The starting design was a 77-residue minibinder set against a sulfotransferase family protein from Paracoccaceae.

Target sequence: MVLVSHDRMFVFIKTGKTASTSVEMYLERWCRPPGARITERTRQHRSRHGIVGARMTGKPSRLGRWLHPWRNHMSATEIRDRLGRDRWGAYAKITSIRNPFDKALSQYLWHTRLPEPRDLHEAAAFRPAFTAHLRAYPGLTDHHTLHVDGAYAPDLTIRYEHLAQDLSDVCARLHLQWEPDRLAVTKRTRDGRLPLDAFYDDEAAAIVRDRYAWIFDRFGYAADPATPLPAPHHDITGAA

Starting binder sequence: SVEEIIEEIKKVLREFGMKVEDGEIDETLEEVSLGDIMNVEDPDNLTPEQEKELDKLLDKLEKYKNEHGNLVVPKKN

Computed backbone of the complex, before any changes:
């Protein structure tokens, strides 16, 4: 879901399969009245403190767009237009990203409801169907979501592989209280037992390299599924 | 008149068999959305004919918002 904090002057932009739910649950407390709980998961909540966007699935109807202007899967451009350019310029834009090979695999497992292969033999048998899926379904790369007028919009980017550290650094920069025990356990569609390259043939890897080129170029992820962790020198601003 | 448009939308949605309740509006908001004014169950579950019937009302709502910037009439002295 999209989050806006008027009190702490930030926007969280939702991405797919990047542990965004854990980040959303943590940051939500500054987007709602103190002590309030959001009990309706499918509707937006708005107050003078901020906005908690609706958790809608699927493509909204015209009526749905009128009822829940603040929702899942808003692009940065849509958020800017609704927030207004003055607030957009003043507010810190926060998002989360993930290794594209890991993200693409997680999306496939989630969409198909398949269990992750348990060993290298099952992983090898898995590859033809995974490659066919990638060929047939371009997926959501989040490029449109995160770019405004061709430029990367977020000021602070949380990496899934460094979730707790990067979120802690966001909290320090925005003067938010950091309580690591309150970070929700990330539910993964991958158990991480096998190396990521076990699931990739050359064609699948080439498809992901092409579709997610903007992540590899900007965030120091290797364009090779054998090297899943991002370069250690990048931080939440993208500085090396 | 925006209140009349909103009440007609509620009426039409109830005629479609949808559950529609009044929302609670935080008076401190500078901008009010339709979803702040009403809670609609399954708002994306409409037939093409039902969507077409709503289009006239949504056009009126869009015209009002374009002219006033929001759905709440500003308070006057």
């Amino acid at each position: 879901m999209v989050l806006v904090s008027h009190d702490r002057m930030f926007v969280f932009i939702k991405t797919g399969k990047t542990a965004s739910t854990s980040v959303e649950m943590y940051l939500e407390r500054w987007c709602r009245p103190p002590g309030a709980r959001i009990t309706e998961r499918t509707r937006q909540h708005r107050s003078r403190h901020g906005i908690v966007g609706a958790r809608m699935t699927g493509k909204p109807s015209r009526l749905g767009r009128w009822l829940h202007p603040w929702r899942n899967h808003m692009s940065a451009t849509e958020i800017r237009d609704r927030l207004g350019r003055d607030r957009w310029g003043a507010y810190a834009k926060i998002t989360s990203i993930r290794n594209p090979f890991d993200k693409a695999l997680s999306q496939y497992l989630w969409h198909t409801r398949l269990p992750e292969p348990r060993d290298l033999h099952e992983a090898a048998a898995f590859r033809p169907a995974f490659t066919a899926h990638l060929r047939a379904y371009p997926g959501l790369t989040d490029h449109h979501t995160l770019h405004v007028d061709g430029a990367y919009a977020p000021d602070l980017t949380i990496r899934y592989e460094h979730l707790a550290q990067d979120l802690s650094d966001v909290c320090a920069r925005l003067h938010l209280q950091w309580e690591p025990d309150r970070l929700a356990v990330t539910k993964r569609t991958r158990d991480g037992r096998l190396p990521l390259d076990a699931f990739y043939d050359d064609e699948a890897a080439a498809i992901v390299r092409d579709r997610y080129a903007w992540i590899f170029d900007r965030f120091g992820y290797a364009a090779d599924p054998a090297t899943p962790l991002p370069a250690p020198h990048h931080d939440i601003t993208g500085a090396a | 008149s925006v209140e009349e448009i909103i009440e007609e939308i509620k009426k039409v949605l109830r005629e479609f068999g949808m559950k529609v309740e009044d929302g609670e509006i935080d008076e401190t908001l500078e901008e009010v959305s339709l979803g702040d004014i009403m809670n609609v169950e399954d708002p994306d579950n409409l037939t093409p004919e039902q969507e077409k019937e709503l289009d006239k009302l949504l056009d009126k709502l869009e015209k009002y918002k374009n002219e006033h910037g929001n759905l709440v009439v500003p308070k006057k002295n």

All structures and binding effects described here came from computer modelling, and none was measured in an experiment.

The binder sat around a short target helix carrying R62, L63, W66 and L67. Binder residues L13, P43 and L46 touched the target's L63, while L34, M38, V40 and P43 gathered around its L67. The binder's second helix lay against target W66 and offered D55, D59 and E62 to target R62. Nearby, the binder's loop from D26 to D36 ran along a polar stretch of the target that included Q44, R46, S47 and R48.

Each mutant was built from the best design so far, called the parent sequence, and was compared with it.

## Mutant 1: L13H

L13, in the binder's first helix, rested against the target's L63. The substitution L13H ranked worse, and the parent sequence was kept. The mutant could not be placed reliably on the target, so its contacts were unknown. A polar imidazole ring was probably a poor substitute for leucine beside a hydrophobic side chain.

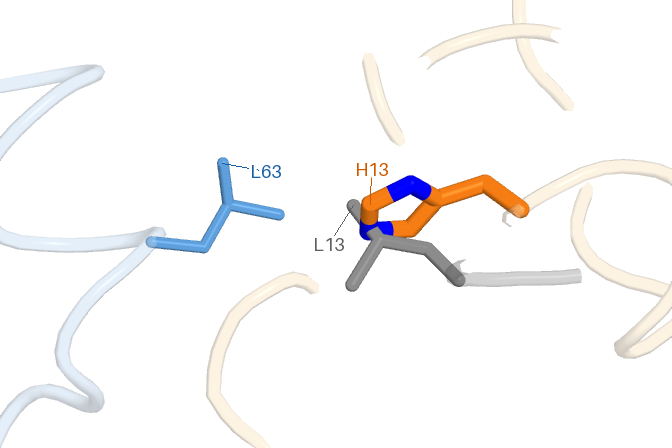
L13H beside target L63, with the old side chain in gray, the new one in orange and the target in blue. Here and below, any dashes link polar atoms that lie close in one sampled model; the text counts only contacts that most of the models share.

## Mutant 2: G35F

The binder's loop residue G35 made a backbone-to-backbone hydrogen bond with target L67. G35F was computed to be unfavorable and was dropped. No dependable binding arrangement emerged. Glycine lets two backbones approach closely and permits unusual turns, and adding a side chain may have interfered with either property.

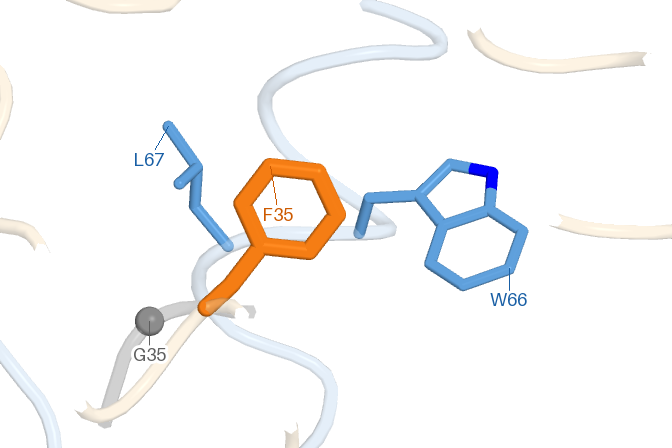
G35F, laid onto the parent's pose, with target W66 and L67.

## Mutant 3: S33D

In the same binder loop, S33 hydrogen-bonded to target Q44 and touched P69. With S33D, predicted binding was improved, and this mutant became the parent sequence.

The aspartate kept both contacts and added a salt bridge to target R46, although binder T28 lost touch with target R48. The gain likely came from placing a negative charge near the arginine with a side chain still short and polar enough to do the serine's job.

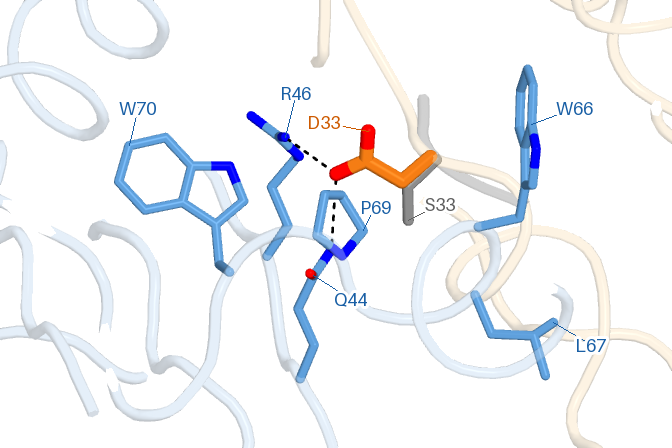
S33D among target residues including Q44, R46 and P69.

## Mutant 4: D36T + D44Y

D36T + D44Y replaced two loop aspartates of the binder. D36 lay against target R46 and formed a salt bridge with it. D44 touched target P60 and S61, hydrogen-bonding to both the side chain and the backbone of the serine.

The predicted effect was strongly negative, and neither substitution was kept. The model found no convincing placement. Threonine could not supply the charge for a salt bridge, and tyrosine was probably too long to reproduce the close bonds to S61, but their shares of the loss could not be separated.

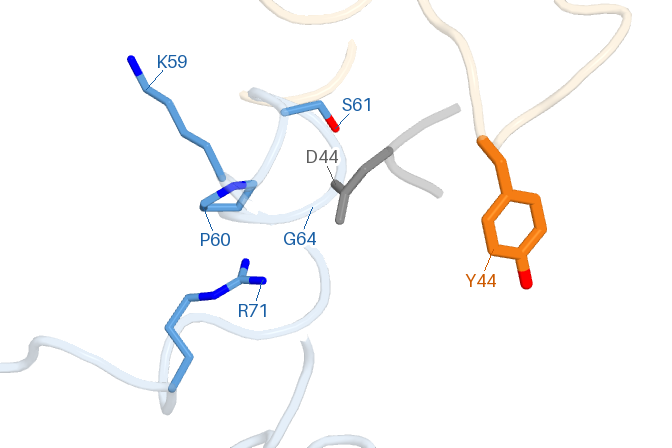
D44Y, laid onto the parent's pose, near target K59, P60 and S61.

## Mutant 5: D33L + D55T

Binder D33 contacted target Q44, R46 and P69, while D55, in the second helix, held target R62 through a salt bridge and a backbone hydrogen bond. D33L + D55T ranked far worse and was discarded.

The mutant's position on the target was uncertain. Each substitution removed a negative charge facing an arginine, and leucine also lacked any side-chain group to bond with Q44. Either change, or both, could have been responsible.

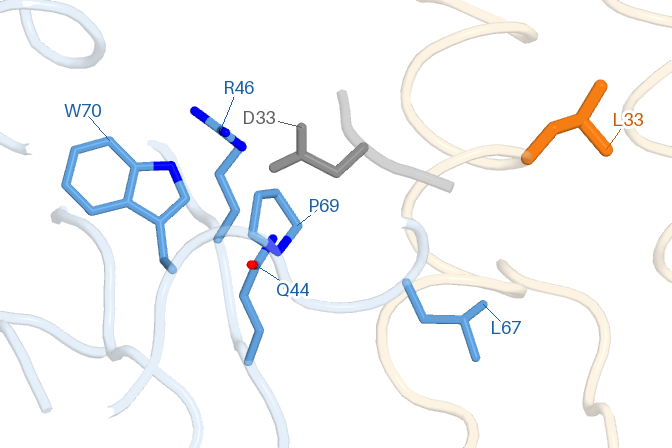
D33L, laid onto the parent's pose, with target Q44, R46 and P69.

## Mutant 6: G35A

G35A added just a methyl group to the binder glycine whose backbone bonded to target L67. It was predicted to be very harmful, leaving the parent sequence in place.

A35 touched L67, but the backbone hydrogen bond was gone, as was the bond from binder D33 to target Q44. New contacts from binder D26, P43 and L58 to target S47, G64 and L63, respectively, did not compensate. Since both alanine and phenylalanine fared poorly, this position seemed to need the close approach or backbone freedom of glycine.

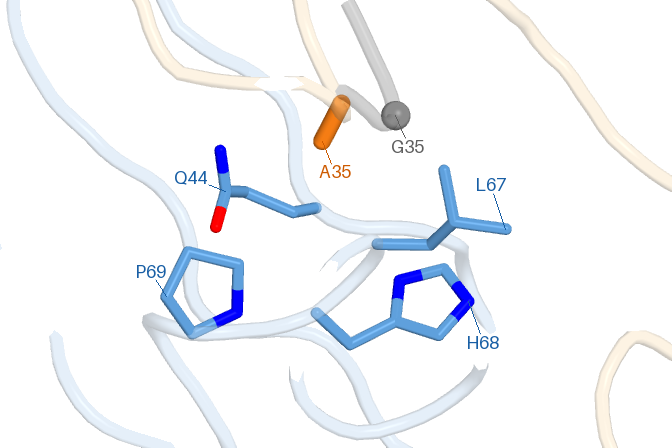
G35A with target Q44, L67, H68 and P69.

## Mutant 7: L29Y + E62L

The binder's loop residue L29 leaned on target R46 and S47, and its helical E62 formed a salt bridge with target R62. Predicted binding was greatly reduced by L29Y + E62L, so the pair was set aside.

No trustworthy complex was obtained. Leucine at 62 removed a charge partner for the arginine, and tyrosine at 29 may have been too bulky, though neither explanation was tested alone.

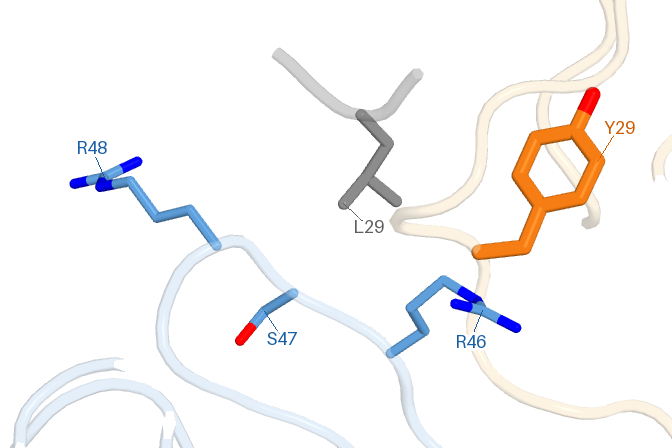
L29Y, laid onto the parent's pose, beside target R46, S47 and R48.

## Mutant 8: L58S

L58 projected from the binder's second helix onto target R62 and W66. L58S was computed to be highly unfavorable and was not carried forward. The model could not settle on a binding mode. Serine, being small and polar, probably failed to cover the tryptophan ring and the hydrocarbon stem of the arginine, and it also supports helices less well than leucine.

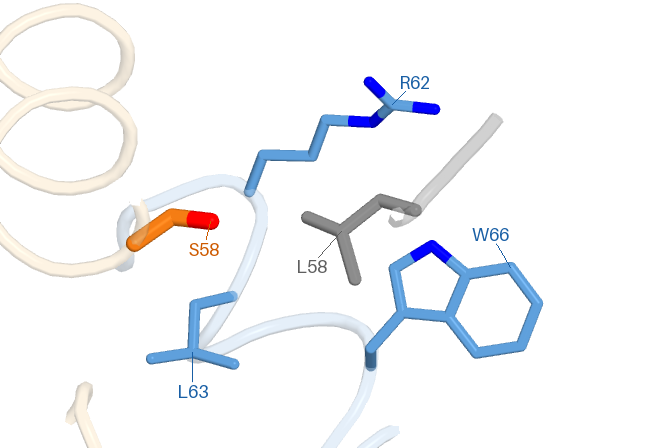
L58S, laid onto the parent's pose, facing target R62, L63 and W66.

## Mutant 9: L46R + L58N

L46R + L58N exchanged two binder leucines: L46, in a loop touching target L63, and L58, against target R62 and W66. The mutant ranked far below the parent sequence, which stayed.

Here too the predicted placement was unreliable. Both changes put polar groups against largely nonpolar surface, and the arginine added positive charge to an already arginine-rich site. The result agreed with L58S, but did not show what L46R would do alone.

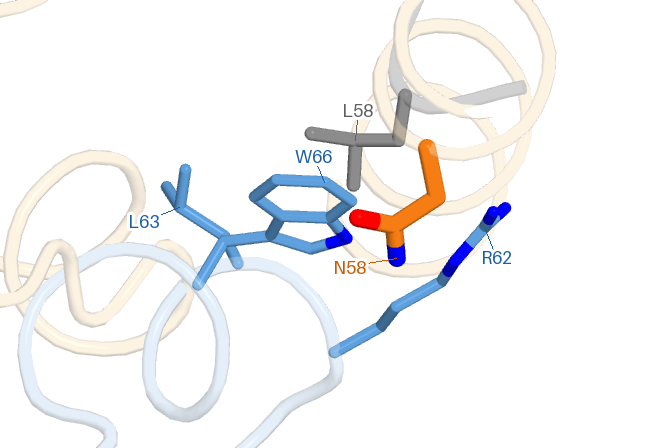
L58N, laid onto the parent's pose, with target R62, L63 and W66.

## Mutant 10: E62D

E62D shortened the binder glutamate that paired with target R62, keeping its charge. The predicted effect was positive, and the substitution joined S33D in the parent sequence.

D62 preserved the salt bridge, and it also lay against target W66 and hydrogen-bonded to it. The shorter side chain apparently held its carboxylate where it could serve both the arginine and the tryptophan, whose ring NH is a hydrogen-bond donor.

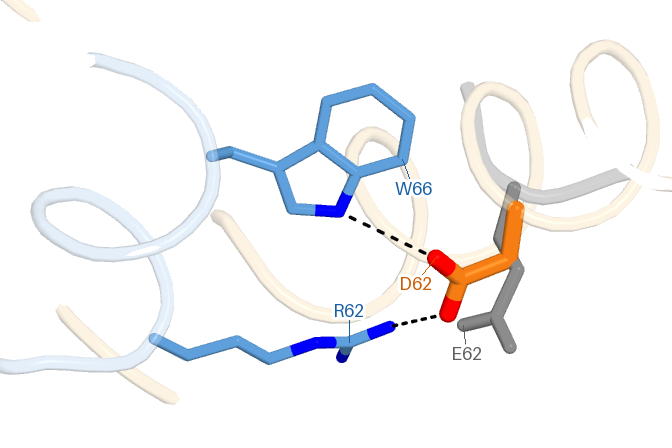
E62D with target R62 and W66.

## Mutant 11: I25V + N39H

Binder I25 was a loop residue with no consistent target contact, and N39, in the second strand, touched target R43. I25V + N39H was predicted to be helpful, and both substitutions entered the parent sequence.

V25 still made no lasting contact, whereas H39 lay against R43 and hydrogen-bonded to it. Binder D26 lost a hydrogen bond to the backbone of target R48. An uncharged histidine can accept a hydrogen bond from arginine, making H39 a plausible contributor, but an indirect effect of V25 on the loop could not be excluded.

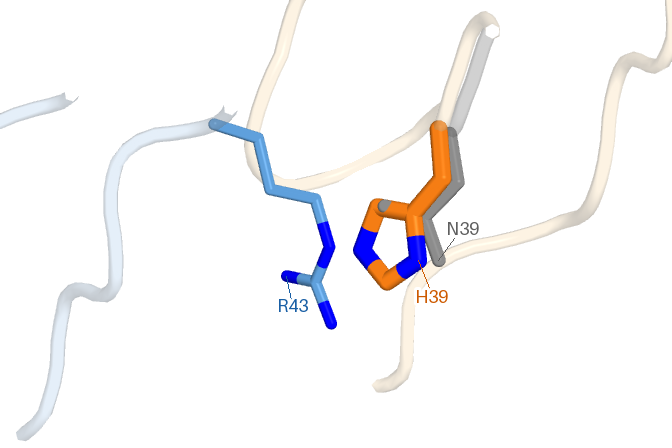
N39H beside target R43.

## Mutant 12: L29P + H39L

L29P + H39L changed the binder leucine resting on target R46 and S47 and the histidine bonded to target R43. The pair was computed to be strongly unfavorable and was rejected.

P29 touched S47 but no longer R46, and L39 touched R43 without a hydrogen bond. Binder E27 gained contact with target R48, but other links present in the parent disappeared: D33's salt bridge to target R82, D36's hydrogen bond to target Q44 and L58's backbone bond to target R62. Proline may have reshaped the loop carrying the aspartates, though the lost bond at 39 could also have mattered.

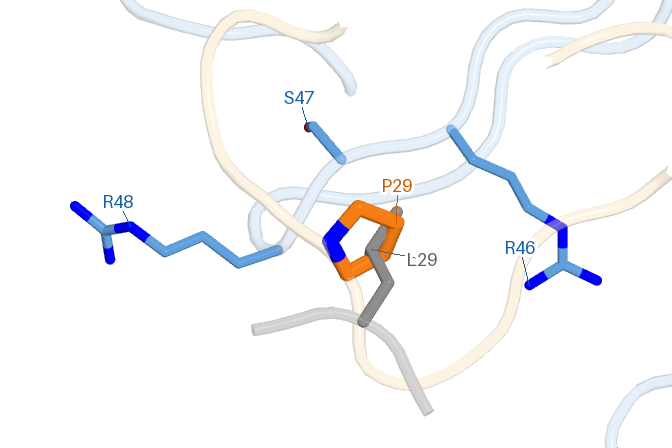
L29P with target R46, S47 and R48.

## Mutant 13: M18L

M18 lay in a binder loop without regular contact with the target. M18L left predicted binding essentially unchanged, and the parent sequence was retained.

L18 also stayed clear of the target. Binder L54 picked up target L63, while binder L46 and L71 lost touch with target L63 and W66, respectively. A conservative swap away from the interface seemed to cause only some reshuffling of nonpolar contacts.

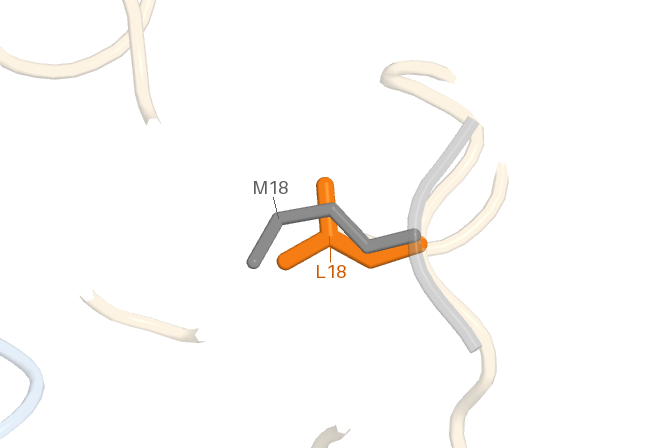
M18L, with no target residue close enough to be drawn.

## Mutant 14: L58F

Binder L58 sat against target R62 and W66, with its backbone hydrogen-bonded to the arginine. L58F ranked much worse and was not adopted.

F58 touched R62 and W66 and reached target L63 too, but the backbone bond was lost. Binder D26 gained contacts with target S47 and R48, while D33 no longer nestled against target Q44. The rigid ring may have shifted the helix out of its best position. Together with L58S, this suggested that the site needed a particular size and shape as well as hydrophobicity.

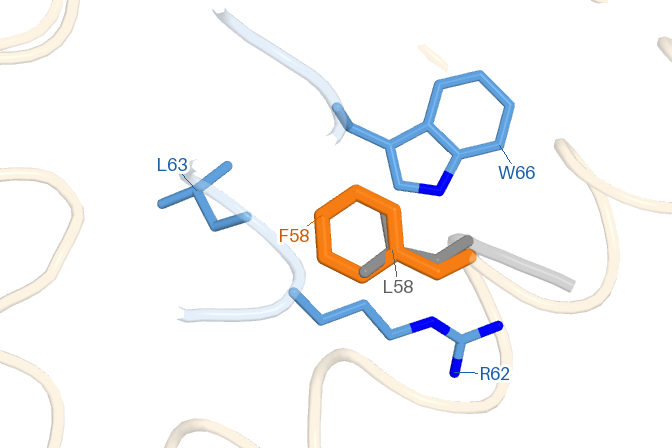
L58F against target R62, L63 and W66.

## Mutant 15: L58M + D62E

L58M + D62E altered two binder residues that both contacted target R62 and W66, and restored the original glutamate at 62. The combination was predicted to be harmless but no better, so the parent sequence stood.

M58 touched R62, L63 and W66 without the backbone bond. E62 kept the salt bridge and touched W66, but did not hydrogen-bond to it. Flexible methionine may have fitted where phenylalanine could not. Because E62D had earlier been favorable, opposing effects might have cancelled, but neither change was isolated in this parent.

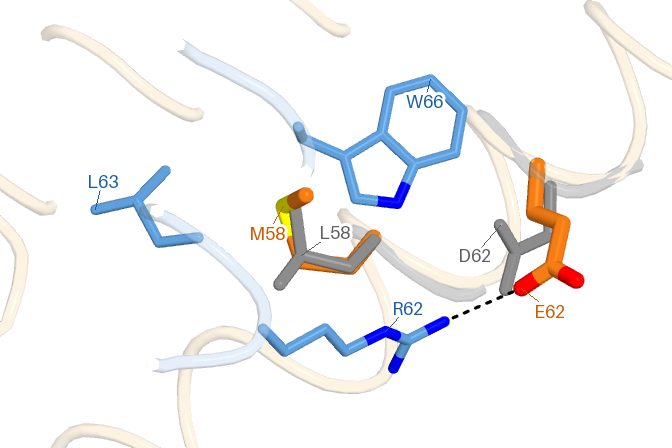
L58M + D62E with target R62, L63 and W66.

## The final design

The best design was mutant 11, carrying I25V + S33D + N39H + E62D. It ranked far better than the start, and its interface was predicted with confidence.

Final binder sequence: SVEEIIEEIKKVLREFGMKVEDGEVDETLEEVDLGDIMHVEDPDNLTPEQEKELDKLLDKLDKYKNEHGNLVVPKKN

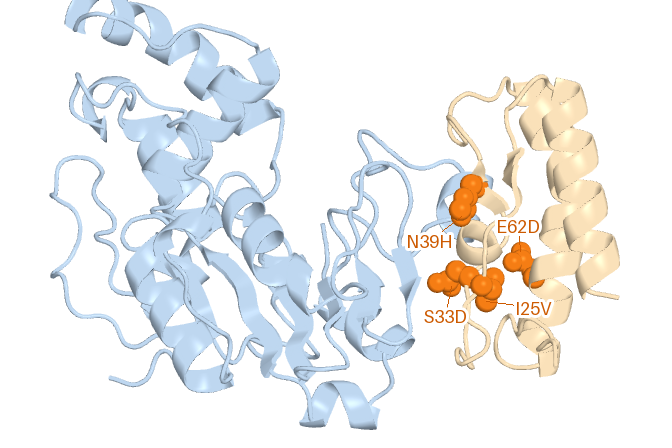
The whole final complex, with the target in pale blue, the binder in pale orange and the side chains that differ from the start as orange spheres.

The predictions favored a binder that covers the target's L63, W66 and L67 with nonpolar side chains and meets the surrounding arginines with acids. Leucine suited binder positions 13 and 58, with methionine apparently tolerated at 58 alongside D62E. Binder L34, M38, V40, P43, L61 and L71 filled out this patch but were never varied. Position 35 called for glycine, bonded through its backbone to target L67.

Around that patch, the predictions preferred aspartate at binder position 33, facing target Q44, R46 and R82, and at 62, between target R62 and W66. Histidine at 39 bonded to target R43, though its benefit was seen only together with V25. Binder L29, D36, D44, L46 and D55 appeared worth keeping, with the caution that they were changed only in pairs of substitutions. The changes to avoid, by these predictions, were a side chain at 35, histidine at 13, a small polar or aromatic residue at 58, and probably any loss of the acids facing the target's R46 and R62.